# Reading a nanobody interface on plant profilin, mutation by mutation

The target was a profilin from rosids, a small actin-binding protein. The nanobody (VHH) was modelled at a site where profilin's N-terminal and C-terminal helices lie side by side, together with the tip of the N-terminus and a nearby strand.

Target sequence: MSWQTYVDDHLMCDIDGHHLTSAAIVGHDGSVWAQSSNFPQFKPEEIAAIMKDFEEPGSLAPTGLHLGGTKYMVIQGEPGAVIRGKKGSGGVTVKKTGQALIFGIYDEPLTPGQCNMIVERLGDYLIDQGL

Starting nanobody: QVQLVESGGGVVQPGRSLRLSCAASGFTFSASAEGWYRQAPGKQRELVASINDFPGYINYADSVKGRFTISRDNSKNTMYLQMNSLKPEDTAVYYCAKSELIAGGKVYDYWGQGTQVTVSS

A model of the two together, with the target as the first chain:
């Protein structure tokens, strides 16, 4: 079993005939543990900025969440635990665990709530495992 | 200190059943996946059945589908393989295994010592 299995089977899973656009599991230092083949190539400073918001909630709100050169408007998240971003009909959910960040990028017809559920349930599981 | 112990192997006639058990100890966390593997003489070790911890997906090798059932009793920290309608080609050493996911994108695998299953007339 591998970290790629969590991306392929649990994040990119079928939800009512639809799935996330892309997904990844990334270490707090920006290292990729696993990702879907179409996950955007991101920069280290983008991960560092996300980690800063987890440590100091609200730091991304003035400038937005940047990932792979795409800018998302930061919307209501859960301070220190979940950052959510919106762009047009799509968005991104970032769940922080003790060791990793779980990313889910979605677009219609998948809903923000479905993306949150998929990303956060894996994140909660990994937290329970000490990850 | 981490230990996996298989039991329940033996010699049986074709068409009969066996139930293998894998008792786990020394783990501080649940493993990400658990499974049964087998190795027949002169062959490579192959996956027989697996359970992923999240959300509990179960996979079987095609050669055992419909005959074997994997299950887990969390209260006993024990995994089972119910083997029905046994055939001579099921003869092998059966190993239980657990995969532990490690930070940094790494995986560590733990193996039991194996239990022999022999199906012959």
């Amino acid at each position: 079993m591998s970290w790629q299995t969590y991306v392929d089977d649990h994040l990119m899973c079928d939800i009512d005939g639809h799935h996330l656009t892309s997904a990844a599991i990334v270490g707090h230092d920006g290292s990729v543990w696993a990702q879907s083949s179409n996950f955007p190539q991101f920069k280290p400073e983008e991960i560092a900025a996300i980690m800063k918001d987890f440590e100091e909630p609200g730091s991304l709100a003035p400038t937005g969440l940047h990932l792979g050169g795409t800018k998302y408007m930061v919307i209501q998240g859960e301070p220190g635990a979940v950052i959510r971003g919106k762009k047009g009909s799509g968005g991104v959910t970032v769940k922080k665990t003790g060791q990793a960040l779980i990313f889910g990028i979605y677009d219609e017809p998948l809903t923000p709530g479905q993306c949150n559920m998929i990303v956060e349930r894996l994140g909660d599981y990994l937290i329970d495992q000490g990850l | 200190q981490v230990q996996l112990v298989e039991s329940g192997g033996g010699v049986v006639q074709p068409g009969r059943s066996l139930r293998l058990s894998c008792a786990a100890s020394g783990f501080t966390f649940s493993a990400s996946a658990e499974g049964w593997y087998r190795q027949a003489p002169g062959k490579q070790r192959e996956l027989v059945a697996s359970i992923n911890d999240f959300p509990g997906y179960i996979n079987y090798a095609d050669s055992v589908k419909g005959r074997f059932t994997i299950s887990r009793d969390n209260s006993k920290n024990t995994m089972y393989l119910q083997m029905n309608s046994l055939k001579p080609e099921d003869t092998a050493v059966y190993y239980c295994a657990k995969s532990e996911l490690i930070a940094g994108g790494k995986v560590y695998d733990y193996w039991g010592q194996g239990t022999q299953v022999t199906v012959s007339s």

Numbering runs sequentially along each chain and follows no antibody scheme. At the start, the binder's CDR2 faced target His10, Arg121, Leu122 and Tyr125, while CDR3 ran past target Ser2 and Trp3 toward Trp33. All three CDRs touched target Met1.

The structures and the effects on binding were all computed, and none was tested experimentally. Each variant was made from, and compared with, the best design up to that point, called the baseline.

## 1. F54T+I102Y

Predicted affinity for F54T+I102Y was compromised, so the starting design stayed the baseline. In CDR2, Phe54 had rested against target His10, Arg121, Leu122 and Tyr125, with a backbone hydrogen bond to His10. In CDR3, Ile102 had bonded through its backbone to target Trp3.

The variant could not be placed reliably. Threonine is probably too small to bridge the two helices as the phenyl ring did, but either mutation could have caused the loss.

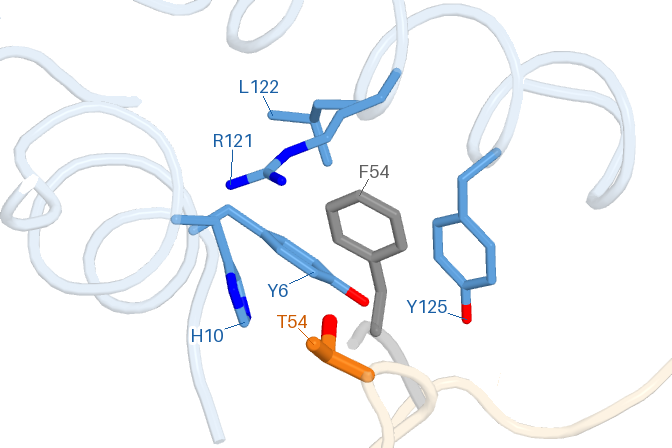
F54T laid onto the earlier pose, with the old side chain gray, the new one orange, and target Tyr6, His10, Arg121, Leu122 and Tyr125 blue. The close-ups each come from a single predicted structure, whose polar contacts are dashed; the text goes by what most predictions agree on, which may be fewer bonds.

## 2. S32M

With S32M present, the binder's hold was predicted to stay about the same, and the mutation was not kept. Ser32 in CDR1 had sat against target Tyr6. Methionine reached further but only grazed target Tyr6, Tyr125 and Gln129, so its extra hydrophobic surface apparently found little to bury itself against.

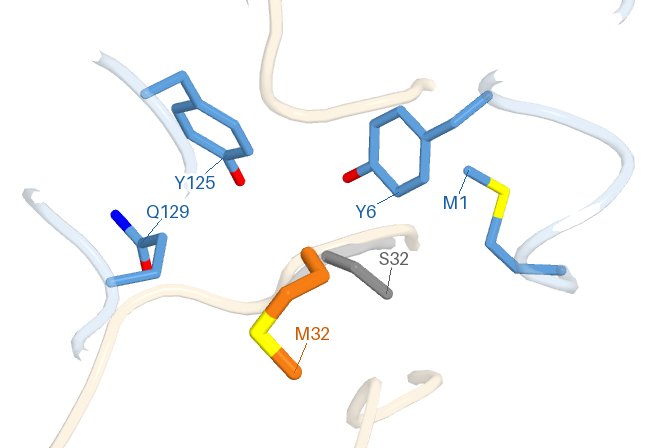
S32M beside target Met1, Tyr6, Tyr125 and Gln129.

## 3. P55R

P55R moved predicted binding up, and this variant became the baseline. Pro55 in CDR2 had touched target His10, whereas arginine lay against target Arg121, despite their like charges. Elsewhere, binder Ala31 met target Gln129 and binder Asn52 gained a hydrogen bond to target Tyr6. Binder Ser32 lost its contact with Tyr6, and Phe54 its backbone bond to His10.

The benefit may have come from packing a long side chain along Arg121, or from letting the loop settle without proline's constraint.

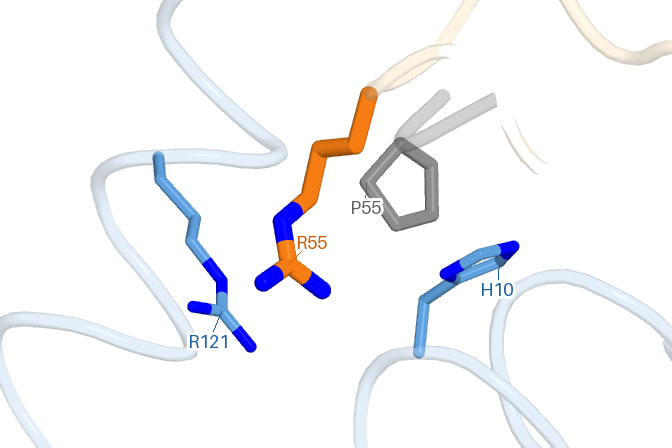
P55R with target His10 and Arg121.

## 4. Y57R

Introduced into the binder, Y57R left the computed affinity roughly conserved, and the baseline stood. Tyr57 in CDR2 had contacted target His10. Arginine kept that contact and added packing and a salt bridge with target Asp9. An ion pair at a protein surface often barely repays the cost of shedding water, which could explain why it brought no clear gain.

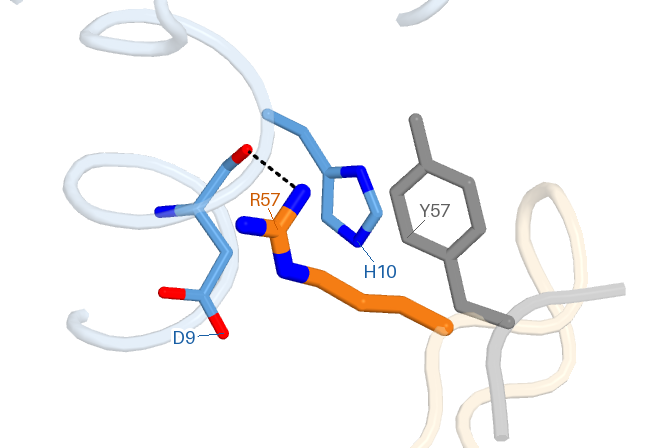
Y57R with target Asp9 and His10.

## 5. G105Y

For G105Y, predicted affinity was severely compromised, and glycine stayed. Gly105 in CDR3 had only brushed target Trp3 and Trp33, and the tyrosine variant gave no dependable binding geometry. A glycine with little direct contact can still matter: it may leave necessary room, or adopt backbone angles that other residues find costly.

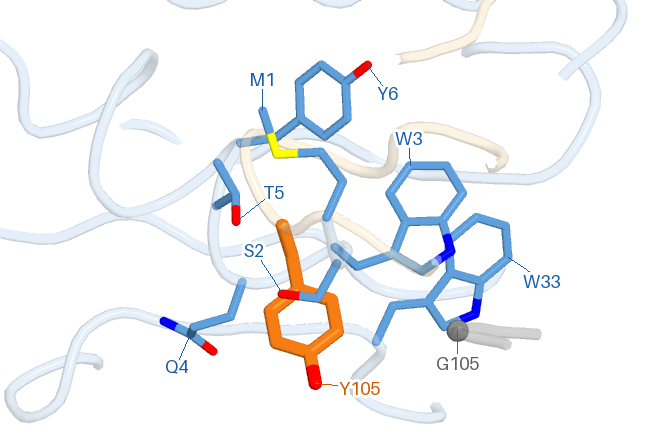
G105Y laid onto the earlier pose, with the target's N-terminal residues, including Trp3, and Trp33.

## 6. Y57R+G105R

With Y57R+G105R in place, the hold on profilin was expected to loosen sharply, and the pair was dropped. The model was too uncertain to show what replaced the contact of binder Tyr57 with target His10, or those of Gly105 with the target tryptophans. Since Y57R alone had been neutral on this baseline, G105R was the likely cause.

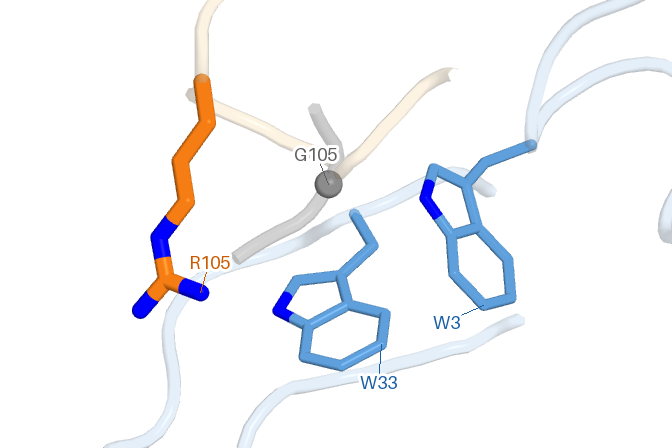
G105R overlaid on the earlier pose near target Trp3 and Trp33.

## 7. R55K

R55K sent predicted binding far below the baseline, so arginine remained. Binder Arg55 had lain along target Arg121, while the lysine variant had no trustworthy docked arrangement.

The swap looks conservative, but lysine concentrates its charge in a small ammonium group. Arginine spreads it over a flat group that can stack with another arginine, which may make it much easier to tolerate here.

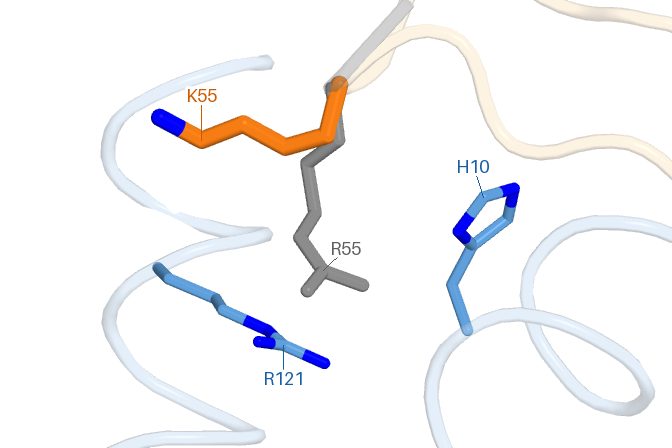
R55K beside target His10 and Arg121.

## 8. R55M

Putting R55M into the binder gave about the same modelled affinity, and Arg55 was retained. Methionine still leaned on target Arg121 and removed the like-charge pairing, although binder Asn52 lost its hydrogen bond to target Tyr6. Position 55 thus appeared not to need a positive charge. A long side chain able to lie comfortably against Arg121 seemed enough.

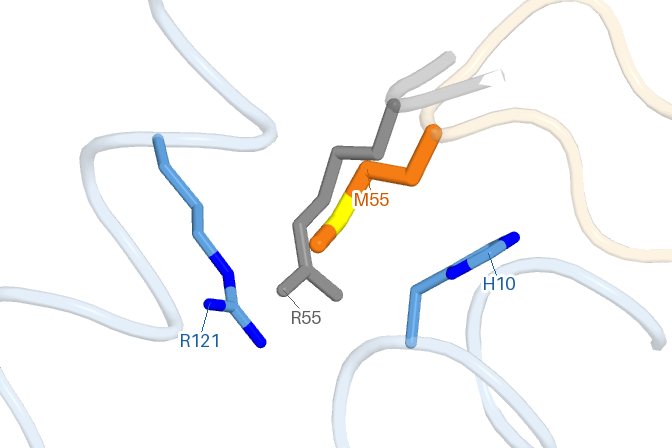
R55M with target His10 and Arg121.

## 9. G105L

The affinity predicted for G105L was badly compromised, and the baseline was unchanged. Binder Gly105 had skimmed target Trp3 and Trp33, but with leucine no credible complex emerged. An aliphatic side chain fared as poorly as the aromatic and charged ones, suggesting a problem of space or loop shape.

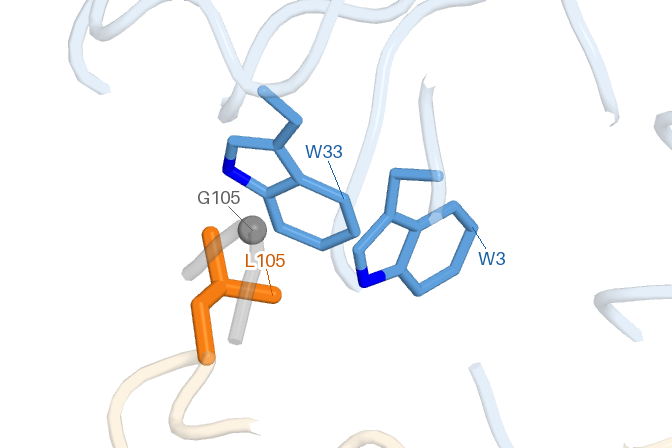
G105L superimposed on the earlier pose, with target Trp3 and Trp33.

## 10. S99T

With S99T present, the binder's hold was predicted to tighten greatly, making this the new baseline. Both serine and threonine at this CDR3 position contacted target Met1. Around them, framework Tyr37 gained a hydrogen bond to the Met1 backbone, binder Asp53 gained one to target Tyr125, and binder Leu101 reached target Leu131. Binder Ala31 and Leu101 let go of target Gln129 and Ser2, respectively.

Threonine adds only a methyl group, but its branching restricts local conformation. It may have steadied the base of CDR3 and improved how the target's N-terminus was seated.

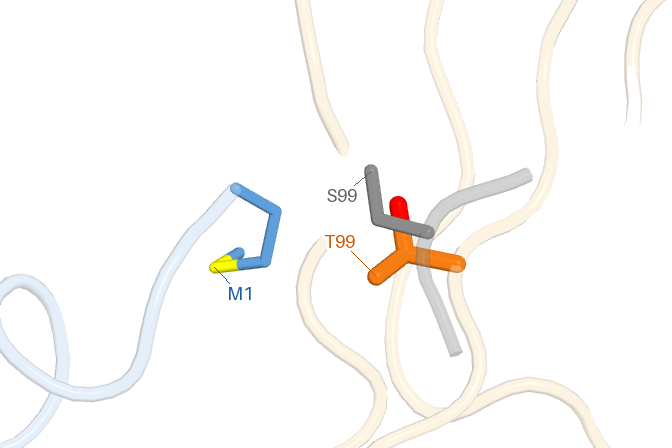
S99T next to target Met1.

## 11. Y57R

Y57R on the Thr99 baseline brought predicted binding down, and it was not adopted. Binder Tyr57 now touched both Asp9 and His10 of the target. Arginine did too, but without the salt bridge seen in variant 4. Binder Tyr37 lost its bond to target Met1, and Asp53 lost both its bond and its packing with target Tyr125. A mutation that was neutral in one background could evidently cost something in another.

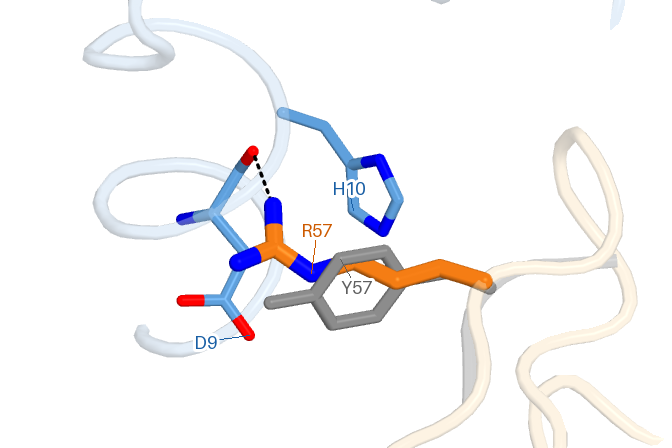
Y57R beside target Asp9 and His10.

## 12. Y57R+L101F

Introduced together, Y57R+L101F improved the computed affinity, and both were carried forward. In CDR3, Leu101 had contacted target Trp3, Tyr6 and Leu131, whereas phenylalanine lay against Ser2, Trp3 and Tyr6. Binder Arg57 kept the packing with target Asp9 and His10 and added a hydrogen bond to the Asp9 backbone. Binder Asn59 also bonded to Asp9, Ser50 met target Met1 and Ala31 regained target Gln129, while Asp53 parted from target Tyr125.

Y57R alone had hurt this same baseline, so L101F made the difference, at least alongside Arg57. An aromatic ring plausibly suited the aromatic surface of Trp3 and Tyr6, though L101F was never tried by itself.

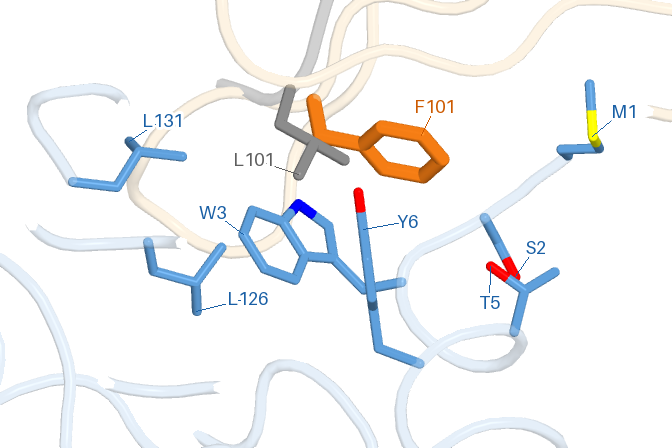
L101F among target residues including Ser2, Trp3, Tyr6 and Leu131.

## 13. R55K+G105A

Predicted affinity for R55K+G105A was heavily compromised, and neither was kept. Binder Lys55 still contacted target Arg121, and Ala105 pressed against target Trp33, which glycine had only grazed. Binder Phe54 lost a contact with target Tyr6, and Arg57 its bond to the target Asp9 backbone.

These modest changes hardly explained so large a drop. R55K had been very damaging alone, so the cost of alanine remained unresolved.

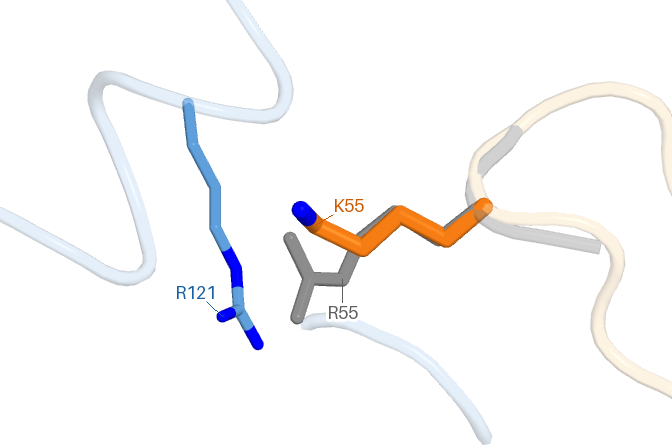
R55K with target Arg121.

## 14. K106L

With K106L in place, the hold on the target was expected to remain much the same, and lysine stayed. Either residue at this CDR3 position made a backbone hydrogen bond to target Trp3. Because that interaction used the main chain, the side chain probably mattered little.

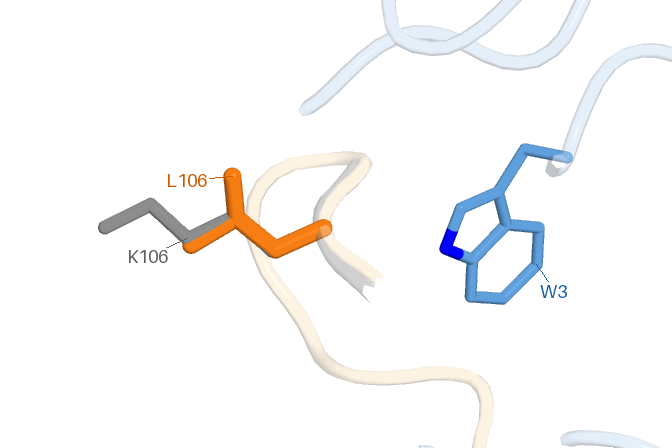
K106L beside target Trp3.

## 15. G105L

G105L on the updated baseline drove predicted binding far down and was discarded. Binder Gly105 had still lightly touched target Trp3 and Trp33, and the leucine variant again could not be positioned with confidence. The gains elsewhere in the interface apparently did nothing to make bulk acceptable here.

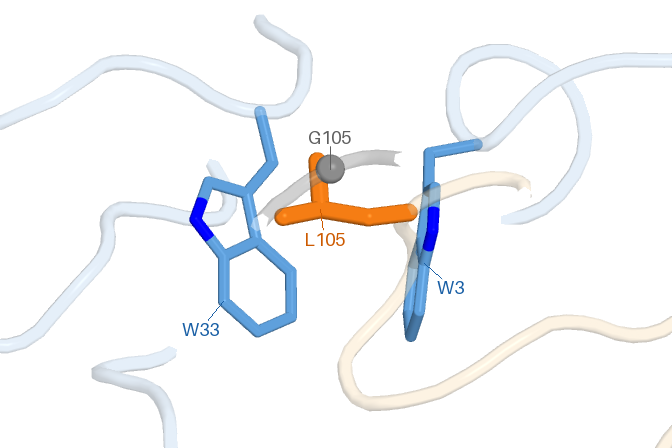
G105L laid onto the earlier pose beside target Trp3 and Trp33.

## 16. G104L

Introducing G104L gave a much lower modelled affinity, so the baseline stood. Gly104 in CDR3 had made only glancing contact with target Trp33, and no reliable complex was obtained with leucine. Losing so light a contact would explain little. More likely, glycine allowed the turn that presented binder Ile102 and Lys106 to target Trp3.

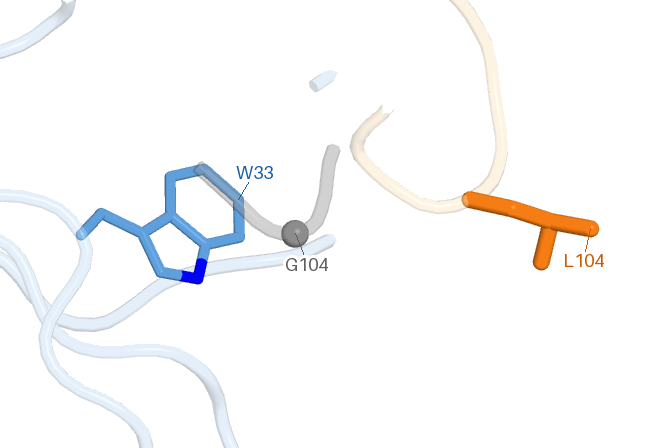
G104L overlaid on the earlier pose near target Trp33.

## 17. G104R

For G104R, predicted affinity was greatly compromised, and glycine was retained. The model offered no dependable contacts to compare with binder Gly104's faint touch on target Trp33. Charged and hydrophobic replacements had both done badly, consistent with a need for glycine's small size or backbone freedom.

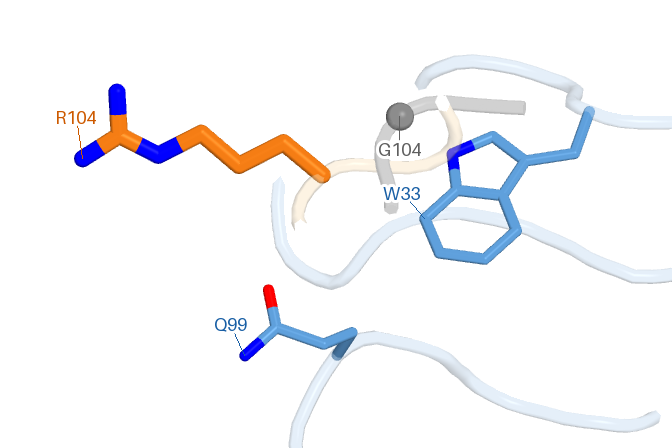
G104R with target Trp33 and Gln99.

## The final design and what this target wants

The best design was variant 12, carrying P55R+Y57R+S99T+L101F. It was predicted to bind far better than the start, and its interface was modelled with confidence.

Final nanobody: QVQLVESGGGVVQPGRSLRLSCAASGFTFSASAEGWYRQAPGKQRELVASINDFRGRINYADSVKGRFTISRDNSKNTMYLQMNSLKPEDTAVYYCAKTEFIAGGKVYDYWGQGTQVTVSS

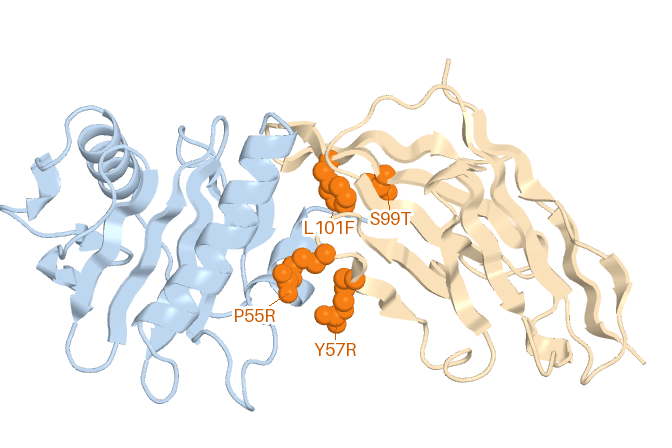
The whole final complex, with profilin pale blue, the nanobody pale orange and the side chains that differ from the start as orange spheres.

The predictions favored a binder that enclosed profilin's N-terminus. Threonine was strongly preferred to serine at binder position 99, where it joined Ala33, Tyr37 and Ser50 around target Met1. Aromatic rings covered the helices, with binder Phe101 against target Ser2, Trp3 and Tyr6, and Phe54 spanning target Tyr6, His10, Arg121, Leu122 and Tyr125.

At binder position 55, the models favored arginine or methionine against target Arg121. Binder Arg57 and Asn59 engaged target Asp9, but arginine at 57 was part of a gain only together with Phe101. In CDR3, the backbones of Ile102 and Lys106 held target Trp3, with leucine also tolerated at 106, and Ala103 rested on target Trp33 and Gln99.

The predictions argued against lysine at binder position 55 and, less certainly, against shrinking Phe54 or enlarging Ile102, which were changed only together. Most consistently, they favored keeping glycine at 104 and 105 and avoiding bulky side chains at either position.